# Fitting an antibody to a DUF951 protein

The surface this antibody covers is built mostly from strands, bordered by loops and a little helix, and it mixes charged side chains with hydrophobic ones. It belongs to a DUF951 domain-containing protein from Bacillota.

Target sequence: MPIKFEIGDVVELKKNHPCGGNTFEIMRIGMDFRIKCFTCDKQLWIERAELERRLKKHISKDEAKK

Starting antibody Fv: VH: QVQLVQSGAEVKKPGSSVKVSCKASGGTFSDHYIHWVRQAPGQGLEWMGGIDPGFDLTDYNQRFKGRVTITADESTSTAYMELSSLRSEDTAVYYCARGGDEKETDTVMVYWGQGTLVTVSS VL: DIVMTQTPLSLSVTPGQPASISCRSSQSLVDVEGINLLHWYLQKPGQSPQLLIYFASNRASGVPDRFSGSGSGTDFTLKISRVEAEDVGVYYCMQLNQLPRTFGQGTKLEIK

The two are predicted to dock like this:
């Protein structure tokens, strides 16, 4: 089954962002994702295939609010 | 002050390769996305790909059918674009461009190199 | 690929008069936050391109306020309220909505 992402979901990626953080908020969904690093707030675009390849953990937006 | 300084003009034969360098100064090299854009004589702009050196993320325009390789060397603050199996239609000015300093413009082409003319002729 | 179509391809303007350039995309460029992933560049004769407008309507640093961008979705417009001699060059729209990133064909602005 394909992974179903929603705006506001949190992803933990296998590769750390240069700031040392590894968790990101999904800001835009499509063929490219716009994601925001929780540690430094930097935003970047990443292809869906690359995001899925790097994906370590997917946390729904409702669960992430806790 | 941000500067992107590219390597000099090159004349190449069909079937060979060219590797253009783009040395960035100003800011932390690994923090910024580098784009590569080309412009054939009298023509418009064409995006070739780019690299996020700090996140080890490289994006390619598949139009080049895997002929483009984009790399970066943080120790020298230099990005590279290599185009292989050159054809006469690859004659163009090749530009590098860097993202902005603000998070909102970090993948927008804000700072541009001076351009590198690559001429492919027999 | 997202196709970006500019009109007109060439524009001749009397100094001090307004100019308007249209850019249409083959797919919507708006994200779920309402941000339009559309940018405008100017390439003056003999120079590298320079950023004018990012995200459809934001002027880049140092860009005069006679330049404005508007539009949403698939239709975008760049306006120059009073054209000056230094505005000559080729104007490109560019989308950042998907890979590959694509430019419009360019609109050449000349002074008549």
């Amino acid at each position: 089954m394909p992974i179903k992402f929603e705006i506001g979901d949190v992803v933990e990626l296998k590769k750390n962002h240069p700031c040392g953080g590894n968790t990101f908020e999904i800001m835009r969904i499509g063929m490219d994702f716009r994601i925001k690093c929780f540690t430094c707030d930097k935003q970047l675009w990443i292809e869906r295939a690359e995001l899925e390849r790097r994906l370590k953990k997917h946390i729904s937006k409702d669960e992430a609010k806790k | 002050q941000v500067q992107l300084v590219q390597s000099g003009a090159e004349v190449k034969k069909p079937g060979s390769s060219v590797k253009v360098s783009c040395k960035a100064s100003g800011g932390t090299f690994s923090d910024h996305y580098i784009h590569w854009v080309r412009q054939a004589p009298g023509q418009g702009l064409e995006w070739m790909g780019g690299i996020d050196p700090g996140f080890d993320l490289t994006d390619y325009n598949q139009r080049f059918k895997g002929r483009v390789t984009i790399t970066a060397d943080e120790s020298t603050s230099t990005a590279y674009m290599e185009l292989s199996s050159l054809r006469s239609e690859d004659t163009a000015v090749y530009y590098c461009a860097r993202g902005g300093d603000e998070k909102e413009t970090d993948t927008v082409m804000v700072y541009w190199g001076q351009g590198t003319l690559v001429t492919v002729s027999s | 690929d997202i196709v970006m179509t500019q009109t007109p391809l060439s524009l001749s303007v009397t100094p001090g008069q307004p100019a308007s350039i249209s850019c249409r995309s083959s797919q919507s460029l708006v994200d779920v936050e309402g941000i339009n992933l559309l940018h405008w560049y100017l390439q003056k004769p003999g120079q590298s391109p320079q950023l004018l407008i990012y995200f459809a309507s934001n002027r880049a640093s140092g860009v005069p306020d006679r330049f404005s961008g508007s539009g949403s979705g698939t239709d975008f417009t760049l306006k120059i309220s009073r054209v000056e001699a230094e505005d000559v060059g080729v104007y490109y729209c560019m989308q950042l909505n998907q890979l590959p990133r694509t430019f419009g064909q360019g609109t050449k602005l000349e002074i008549k």

All structures and outcomes here are model-based predictions, untested by experiment. Numbering runs sequentially along each chain, not by an antibody scheme. Binder residues are marked VH or VL, and all others belong to the target.

Each candidate is made from, and compared with, the parent sequence, meaning the best design so far. The starting design has no reliably modelled position on the target.

## 1. VL p.Glu33Tyr

Problem: Do you think VL p.Glu33Tyr leaves the target bound more firmly than the parent sequence does?

Solution: No, less firmly, by prediction. An aromatic ring replaces an acid in CDR-L1, but neither version docks convincingly, so contacts cannot explain the loss. The change is dropped.

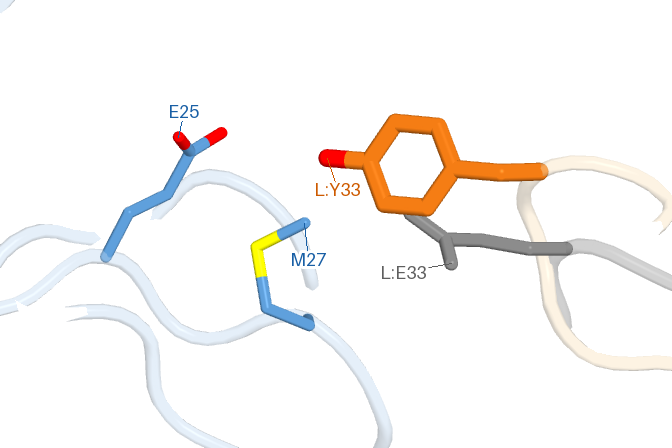
VL p.Glu33Tyr is shown with the old side chain gray, the new one orange, and target Glu25 and Met27 blue. Throughout, dashed lines are the polar contacts of just the one model drawn; the discussion ignores those that don't recur across predictions.

## 2. VH p.Gly54Ile

Problem: Is predicted binding worse or better with VH p.Gly54Ile?

Solution: Worse. CDR-H2 trades flexible glycine for a bulky, branched residue. The antibody's placement stays uncertain, leaving the cause unknown, and the parent sequence stands.

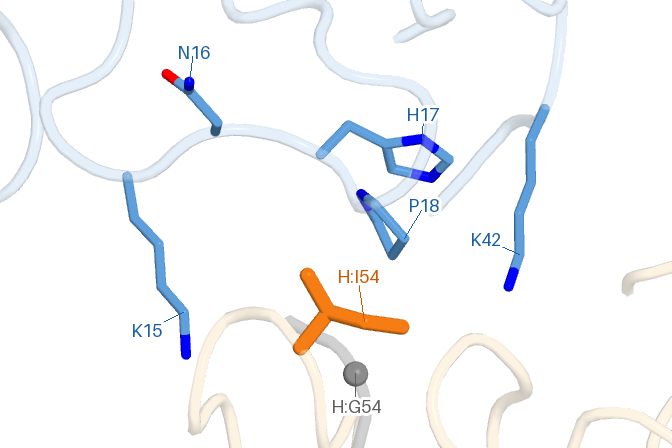
VH p.Gly54Ile appears with target Lys15, Asn16, His17, Pro18 and Lys42.

## 3. VH p.Gly54Ile and VL p.Leu37Phe

Problem: How does a candidate combining VH p.Gly54Ile and VL p.Leu37Phe stack up against the parent sequence?

Solution: Behind it in predicted binding. With extra bulk in both CDR-H2 and CDR-L1, there is still no trustworthy complex to interpret. Neither change is kept.

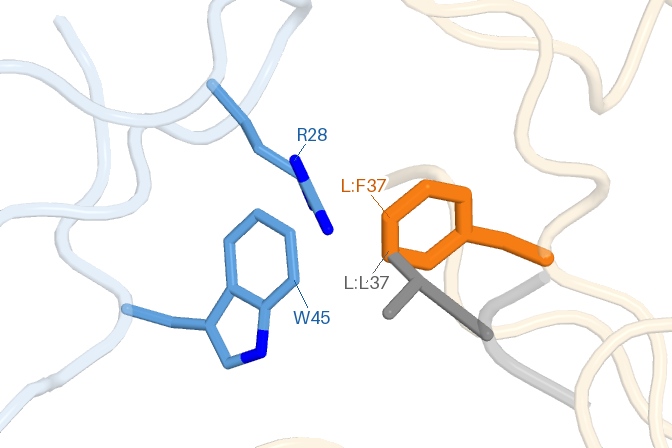
VL p.Leu37Phe is drawn with target Arg28 and Trp45.

## 4. VH p.Leu57Phe and VL p.Leu99Ile

Problem: Would you expect VH p.Leu57Phe with VL p.Leu99Ile to help this binder engage the target?

Solution: No, the pair is expected to hinder engagement and is discarded. It reshapes hydrophobic side chains in CDR-H2 and CDR-L3, but docking remains too uncertain to supply a reason.

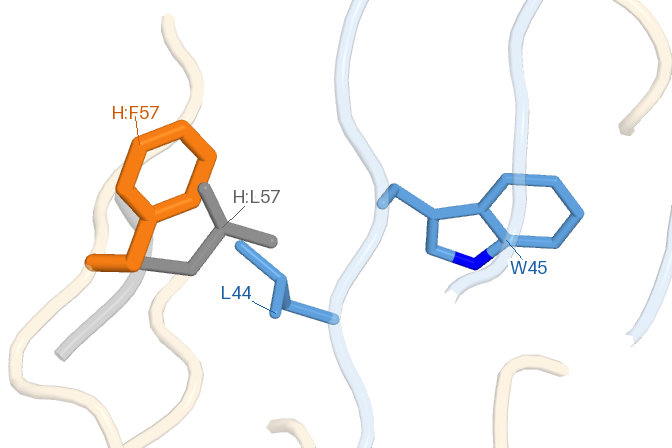
VH p.Leu57Phe is shown with target Leu44 and Trp45, the old binder overlaid on the new pose.

## 5. VH p.Phe55Tyr

Problem: What is your view on whether VH p.Phe55Tyr holds the target more firmly than the parent sequence does?

Solution: The predicted hold is less firm. This CDR-H2 ring gains a hydroxyl, with no dependable contacts to explain the result. The starting design remains the parent sequence.

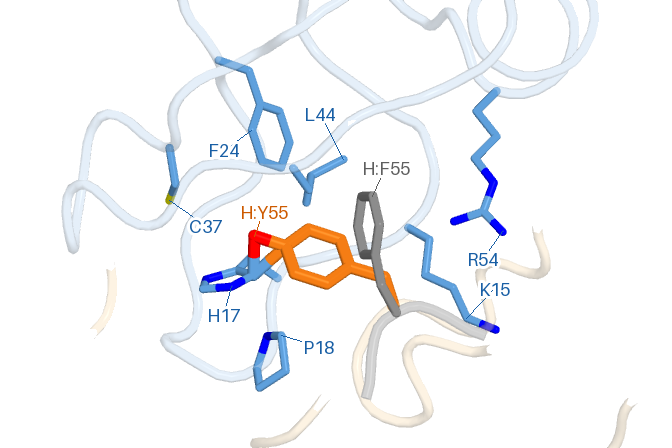
VH p.Phe55Tyr appears with target residues including His17, Pro18, Phe24, Leu44 and Arg54.

## 6. VH p.Phe55Met and VL p.Leu96Asp

Problem: Is modelled binding worse or better with VH p.Phe55Met and VL p.Leu96Asp?

Solution: Better, and both are carried forward. The antibody now takes a credible position. VH Met55 nestles against target His17, Pro18, Phe24 and Leu44 and makes a backbone hydrogen bond to Arg54. Its flexible, nonpolar side chain plausibly suits this cluster of rings and hydrocarbon.

VL Asp96, in CDR-L3, makes no consistent target contact. Because the changes arrive together, however, neither can claim the gain alone.

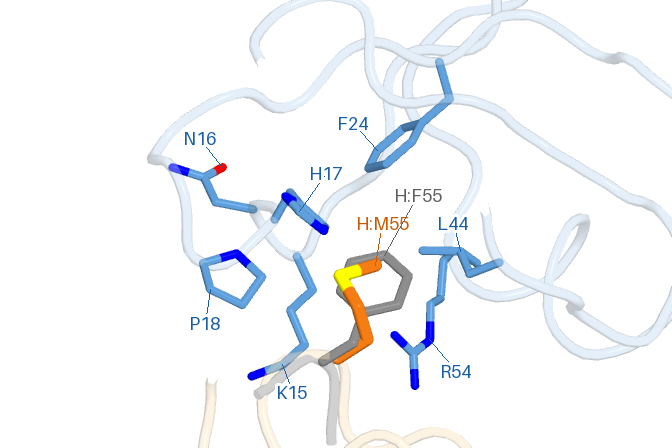
VH p.Phe55Met is drawn with target residues including His17, Pro18, Phe24, Leu44 and Arg54.

## 7. VL p.Asn97Leu

Problem: How does VL p.Asn97Leu compare with the parent sequence on predicted binding?

Solution: Ahead of it, so the change is kept. In CDR-L3, VL Asn97 makes a backbone hydrogen bond to target Arg28, whereas leucine rests against that residue. Arginine's long hydrocarbon stem can suit a nonpolar neighbour.

The surroundings may contribute too. VL Gln98 gains a hydrogen bond to Arg28, VL Asp96 gains a backbone hydrogen bond to Arg34, and VL Arg101 no longer crowds the like charge of Arg34. Against this, VL Glu33 loses a hydrogen bond to Gln43.

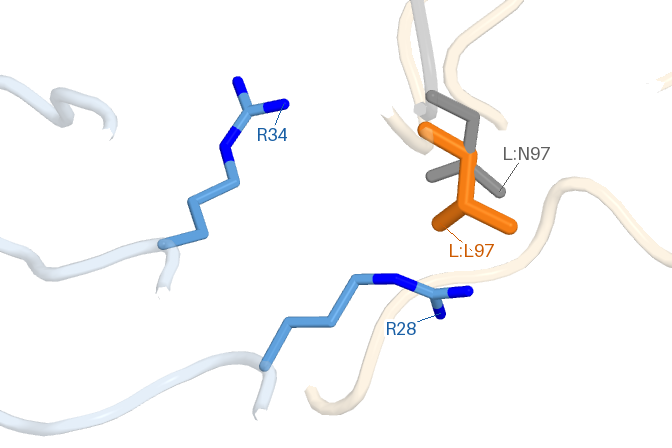
VL p.Asn97Leu is shown with target Arg28 and Arg34.

## 8. VH p.Met55Phe and VL p.Val32Ile

Problem: Would you expect VH p.Met55Phe with VL p.Val32Ile to aid engagement?

Solution: No, they are predicted to hinder it, and both are dropped. VH Phe55 keeps methionine's contacts and adds target Leu13, Lys15 and Asn16, while VH Leu57 reaches Leu44. In CDR-L1, VL Ile32 touches Ile7 and Met27 just as valine does.

However, VL Asp96 loses its backbone bond to Arg34, and VL Arg101 approaches that positive charge again. These costs may outweigh the added packing, though neither change is tested alone.

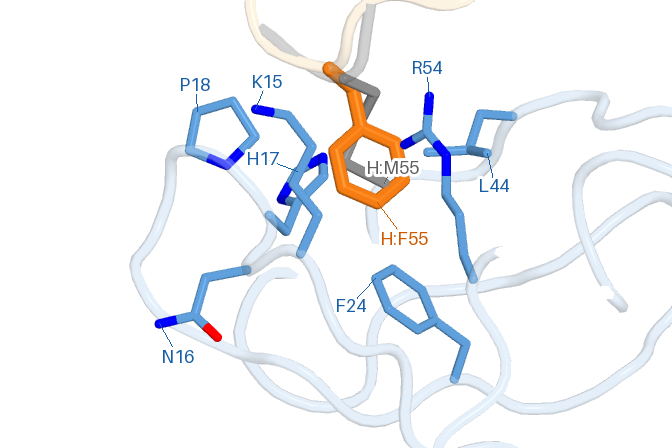
VH p.Met55Phe appears with target residues including Lys15, Asn16, His17, Phe24 and Leu44.

## 9. VL p.Glu33Tyr

Problem: On the current parent sequence, do you think VL p.Glu33Tyr leaves the target bound more firmly?

Solution: No, less firmly in the prediction. VL Glu33 lies against target Met27 and forms a salt bridge with Lys36. Tyrosine touches both and hydrogen-bonds to Glu25 and Lys36, but it is uncharged. The salt bridge seems worth more than its replacements, and glutamate stays.

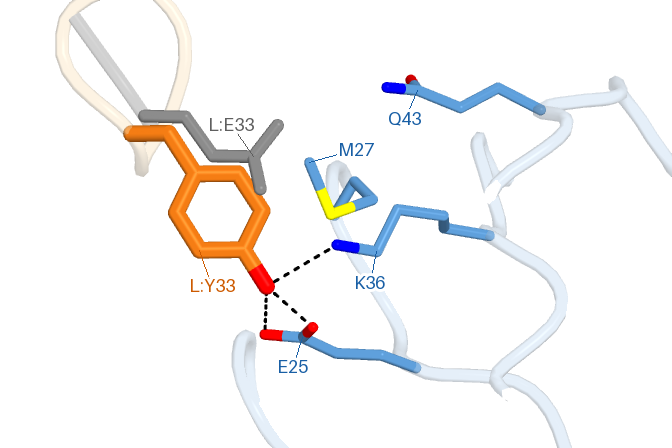
VL p.Glu33Tyr is drawn with target Glu25, Met27, Lys36 and Gln43.

## 10. VH p.Met55Tyr

Problem: Is computed binding worse or better with VH p.Met55Tyr?

Solution: Worse, so methionine stays. Tyrosine retains the old contacts, extends to target Lys15 and Asn16, and hydrogen-bonds to the Lys15 backbone. VH Asp52 also gains a salt bridge with Lys42, and VH Leu57 meets Leu44.

Yet VL Val32 leaves Ile7, VL Asp96 loses its backbone bond to Arg34, and VL Arg101 nears that arginine. The resemblance to candidate 8 suggests that a ring here adds local contacts at the expense of the VL fit.

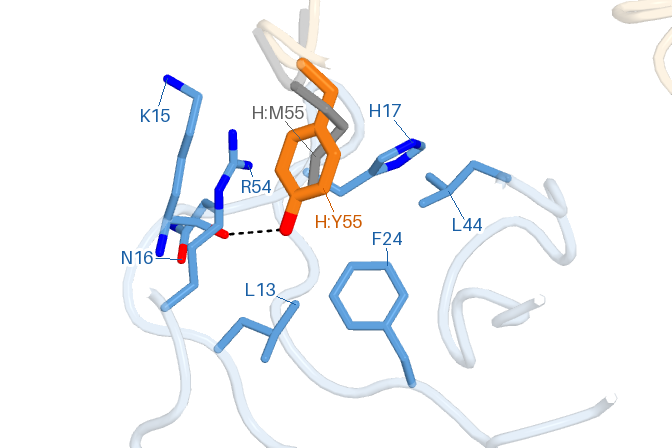
VH p.Met55Tyr is shown with target residues including Leu13, Lys15, Asn16, Phe24 and Leu44.

## 11. VH p.Met55Ile

Problem: How does VH p.Met55Ile stack up against the parent sequence?

Solution: Far behind it in predicted binding, and the change is discarded. Where methionine settles among target His17, Pro18, Phe24 and Leu44, isoleucine leaves the antibody without a reliable placement. Hydrophobicity alone appears insufficient: isoleucine branches near the backbone and may lack the reach or flexibility needed.

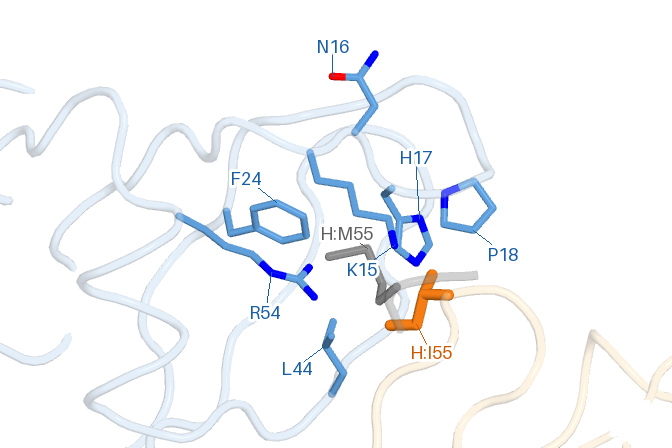
VH p.Met55Ile appears with target residues including His17, Pro18, Phe24 and Leu44.

## 12. VL p.Leu37Glu and VL p.Asp96Ser

Problem: Should VL p.Leu37Glu with VL p.Asp96Ser help the binder engage?

Solution: No, the pair is expected to hinder it, and neither is kept. VL Leu37 only grazes target Arg34, whereas glutamate forms a salt bridge with it. VL Ser96 preserves aspartate's backbone bond to Arg34, but VL Leu97 loses its packing against Arg28. That loss, or the cost of stripping water from the new charge, may outweigh the bridge; the two changes cannot be separated.

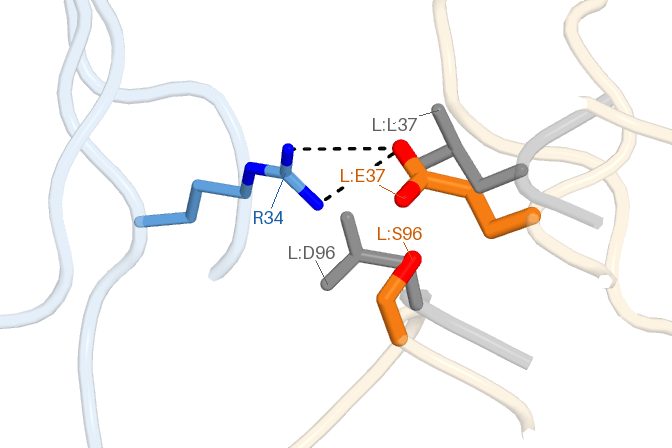
VL p.Asp96Ser and VL p.Leu37Glu are drawn with target Arg34.

## 13. VH p.Gly99Glu

Problem: In your judgement, does VH p.Gly99Glu leave the target bound more firmly than the parent sequence does?

Solution: Yes, more firmly by prediction, and it is carried forward. This CDR-H3 glycine has no lasting target contact, while glutamate forms a salt bridge with Lys42, the likely source of the gain. VH Thr107 also settles against Lys42, and VL Glu33 regains its bond to Gln43.

In exchange, VH Lys103 stops packing against Asp41, VL Asp96 loses its backbone bond to Arg34, and VH Asp59 approaches the similarly negative Asp32.

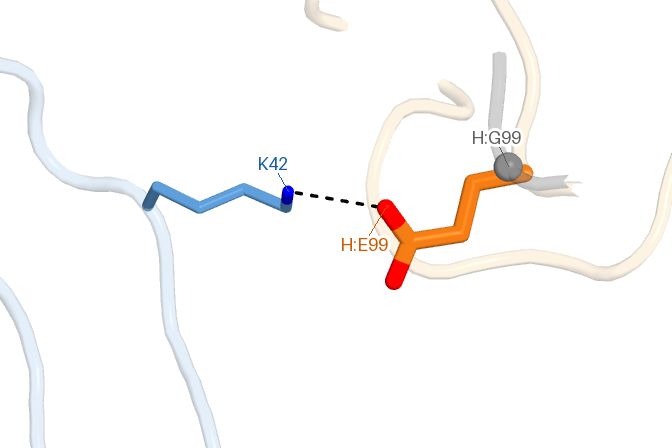
VH p.Gly99Glu is shown with target Lys42.

## 14. VH p.Ser30Lys

Problem: Is predicted binding worse or better with VH p.Ser30Lys?

Solution: Neither; it is about the same. Serine and lysine alike merely brush target Pro18, so this CDR-H1 position probably contributes little. The parent sequence stands.

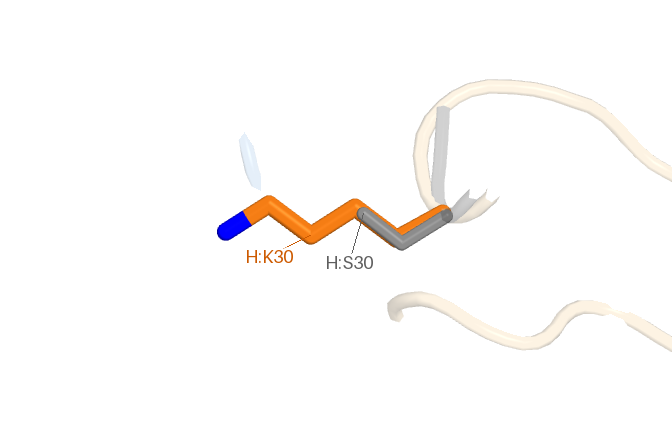
VH p.Ser30Lys appears with no target residue near enough to draw.

## 15. VH p.Asp59Leu

Problem: How does VH p.Asp59Leu measure up to the parent sequence on modelled binding?

Solution: Behind it, so aspartate stays. Leucine removes the like-charge pairing between this CDR-H2 position and target Asp32, and leans on Trp45. However, VL Val32 leaves Met27, and VL Gln98 loses its hydrogen bond to Arg28, which instead gains backbone bonds from VL Asp96 and VL Leu97. This rearrangement may cancel more than the local benefit.

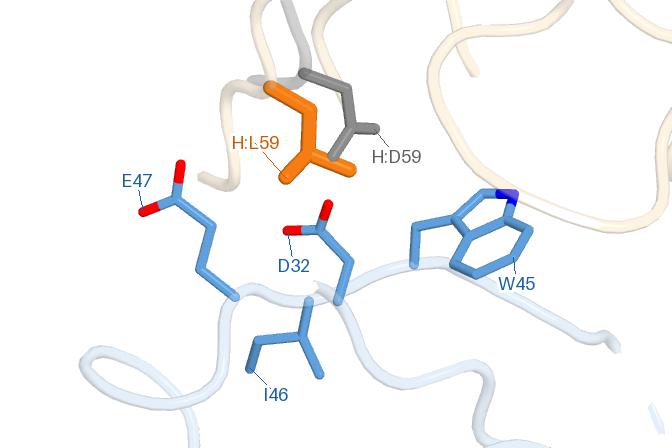
VH p.Asp59Leu is drawn with target Asp32, Trp45, Ile46 and Glu47.

## What this target wants

The best design is candidate 13, carrying VH p.Phe55Met, VH p.Gly99Glu, VL p.Leu96Asp and VL p.Asn97Leu. Its predicted binding is far better than the starting design's, with moderate confidence in the modelled interface.

Final sequence: VH: QVQLVQSGAEVKKPGSSVKVSCKASGGTFSDHYIHWVRQAPGQGLEWMGGIDPGMDLTDYNQRFKGRVTITADESTSTAYMELSSLRSEDTAVYYCAREGDEKETDTVMVYWGQGTLVTVSS VL: DIVMTQTPLSLSVTPGQPASISCRSSQSLVDVEGINLLHWYLQKPGQSPQLLIYFASNRASGVPDRFSGSGSGTDFTLKISRVEAEDVGVYYCMQDLQLPRTFGQGTKLEIK

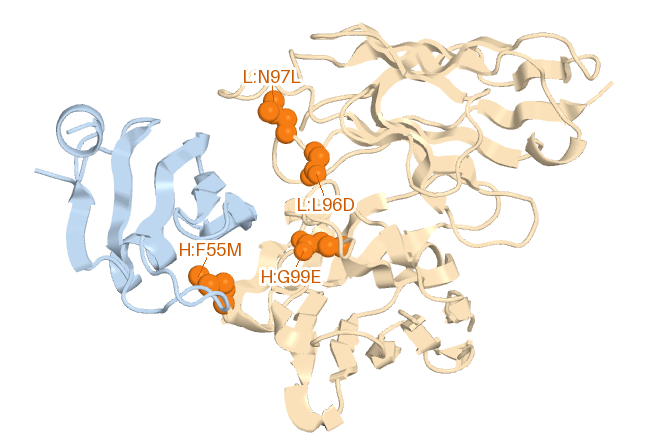
The final complex shows the target pale blue, the binder pale orange, and the changed side chains as orange spheres.

The predictions favor flexible, unbranched methionine at VH 55, against target His17, Pro18 and Leu44. They favor glutamates at VH 99 and VL 33, paired with Lys42 and Lys36 respectively, and leucine at VL 97 against Arg28. Supporting nonpolar contacts join VH Leu57 to Ile46 and Arg54, VL Val32 to Ile7 and Met27, and VL Leu99 to Trp45. The individual value of VL Asp96 remains unresolved.

The predictions disfavor aromatic rings and especially isoleucine at VH 55, as well as tyrosine at VL 33. They also suggest avoiding changes that buy local contacts by loosening VL packing against Ile7, Met27 or Arg28.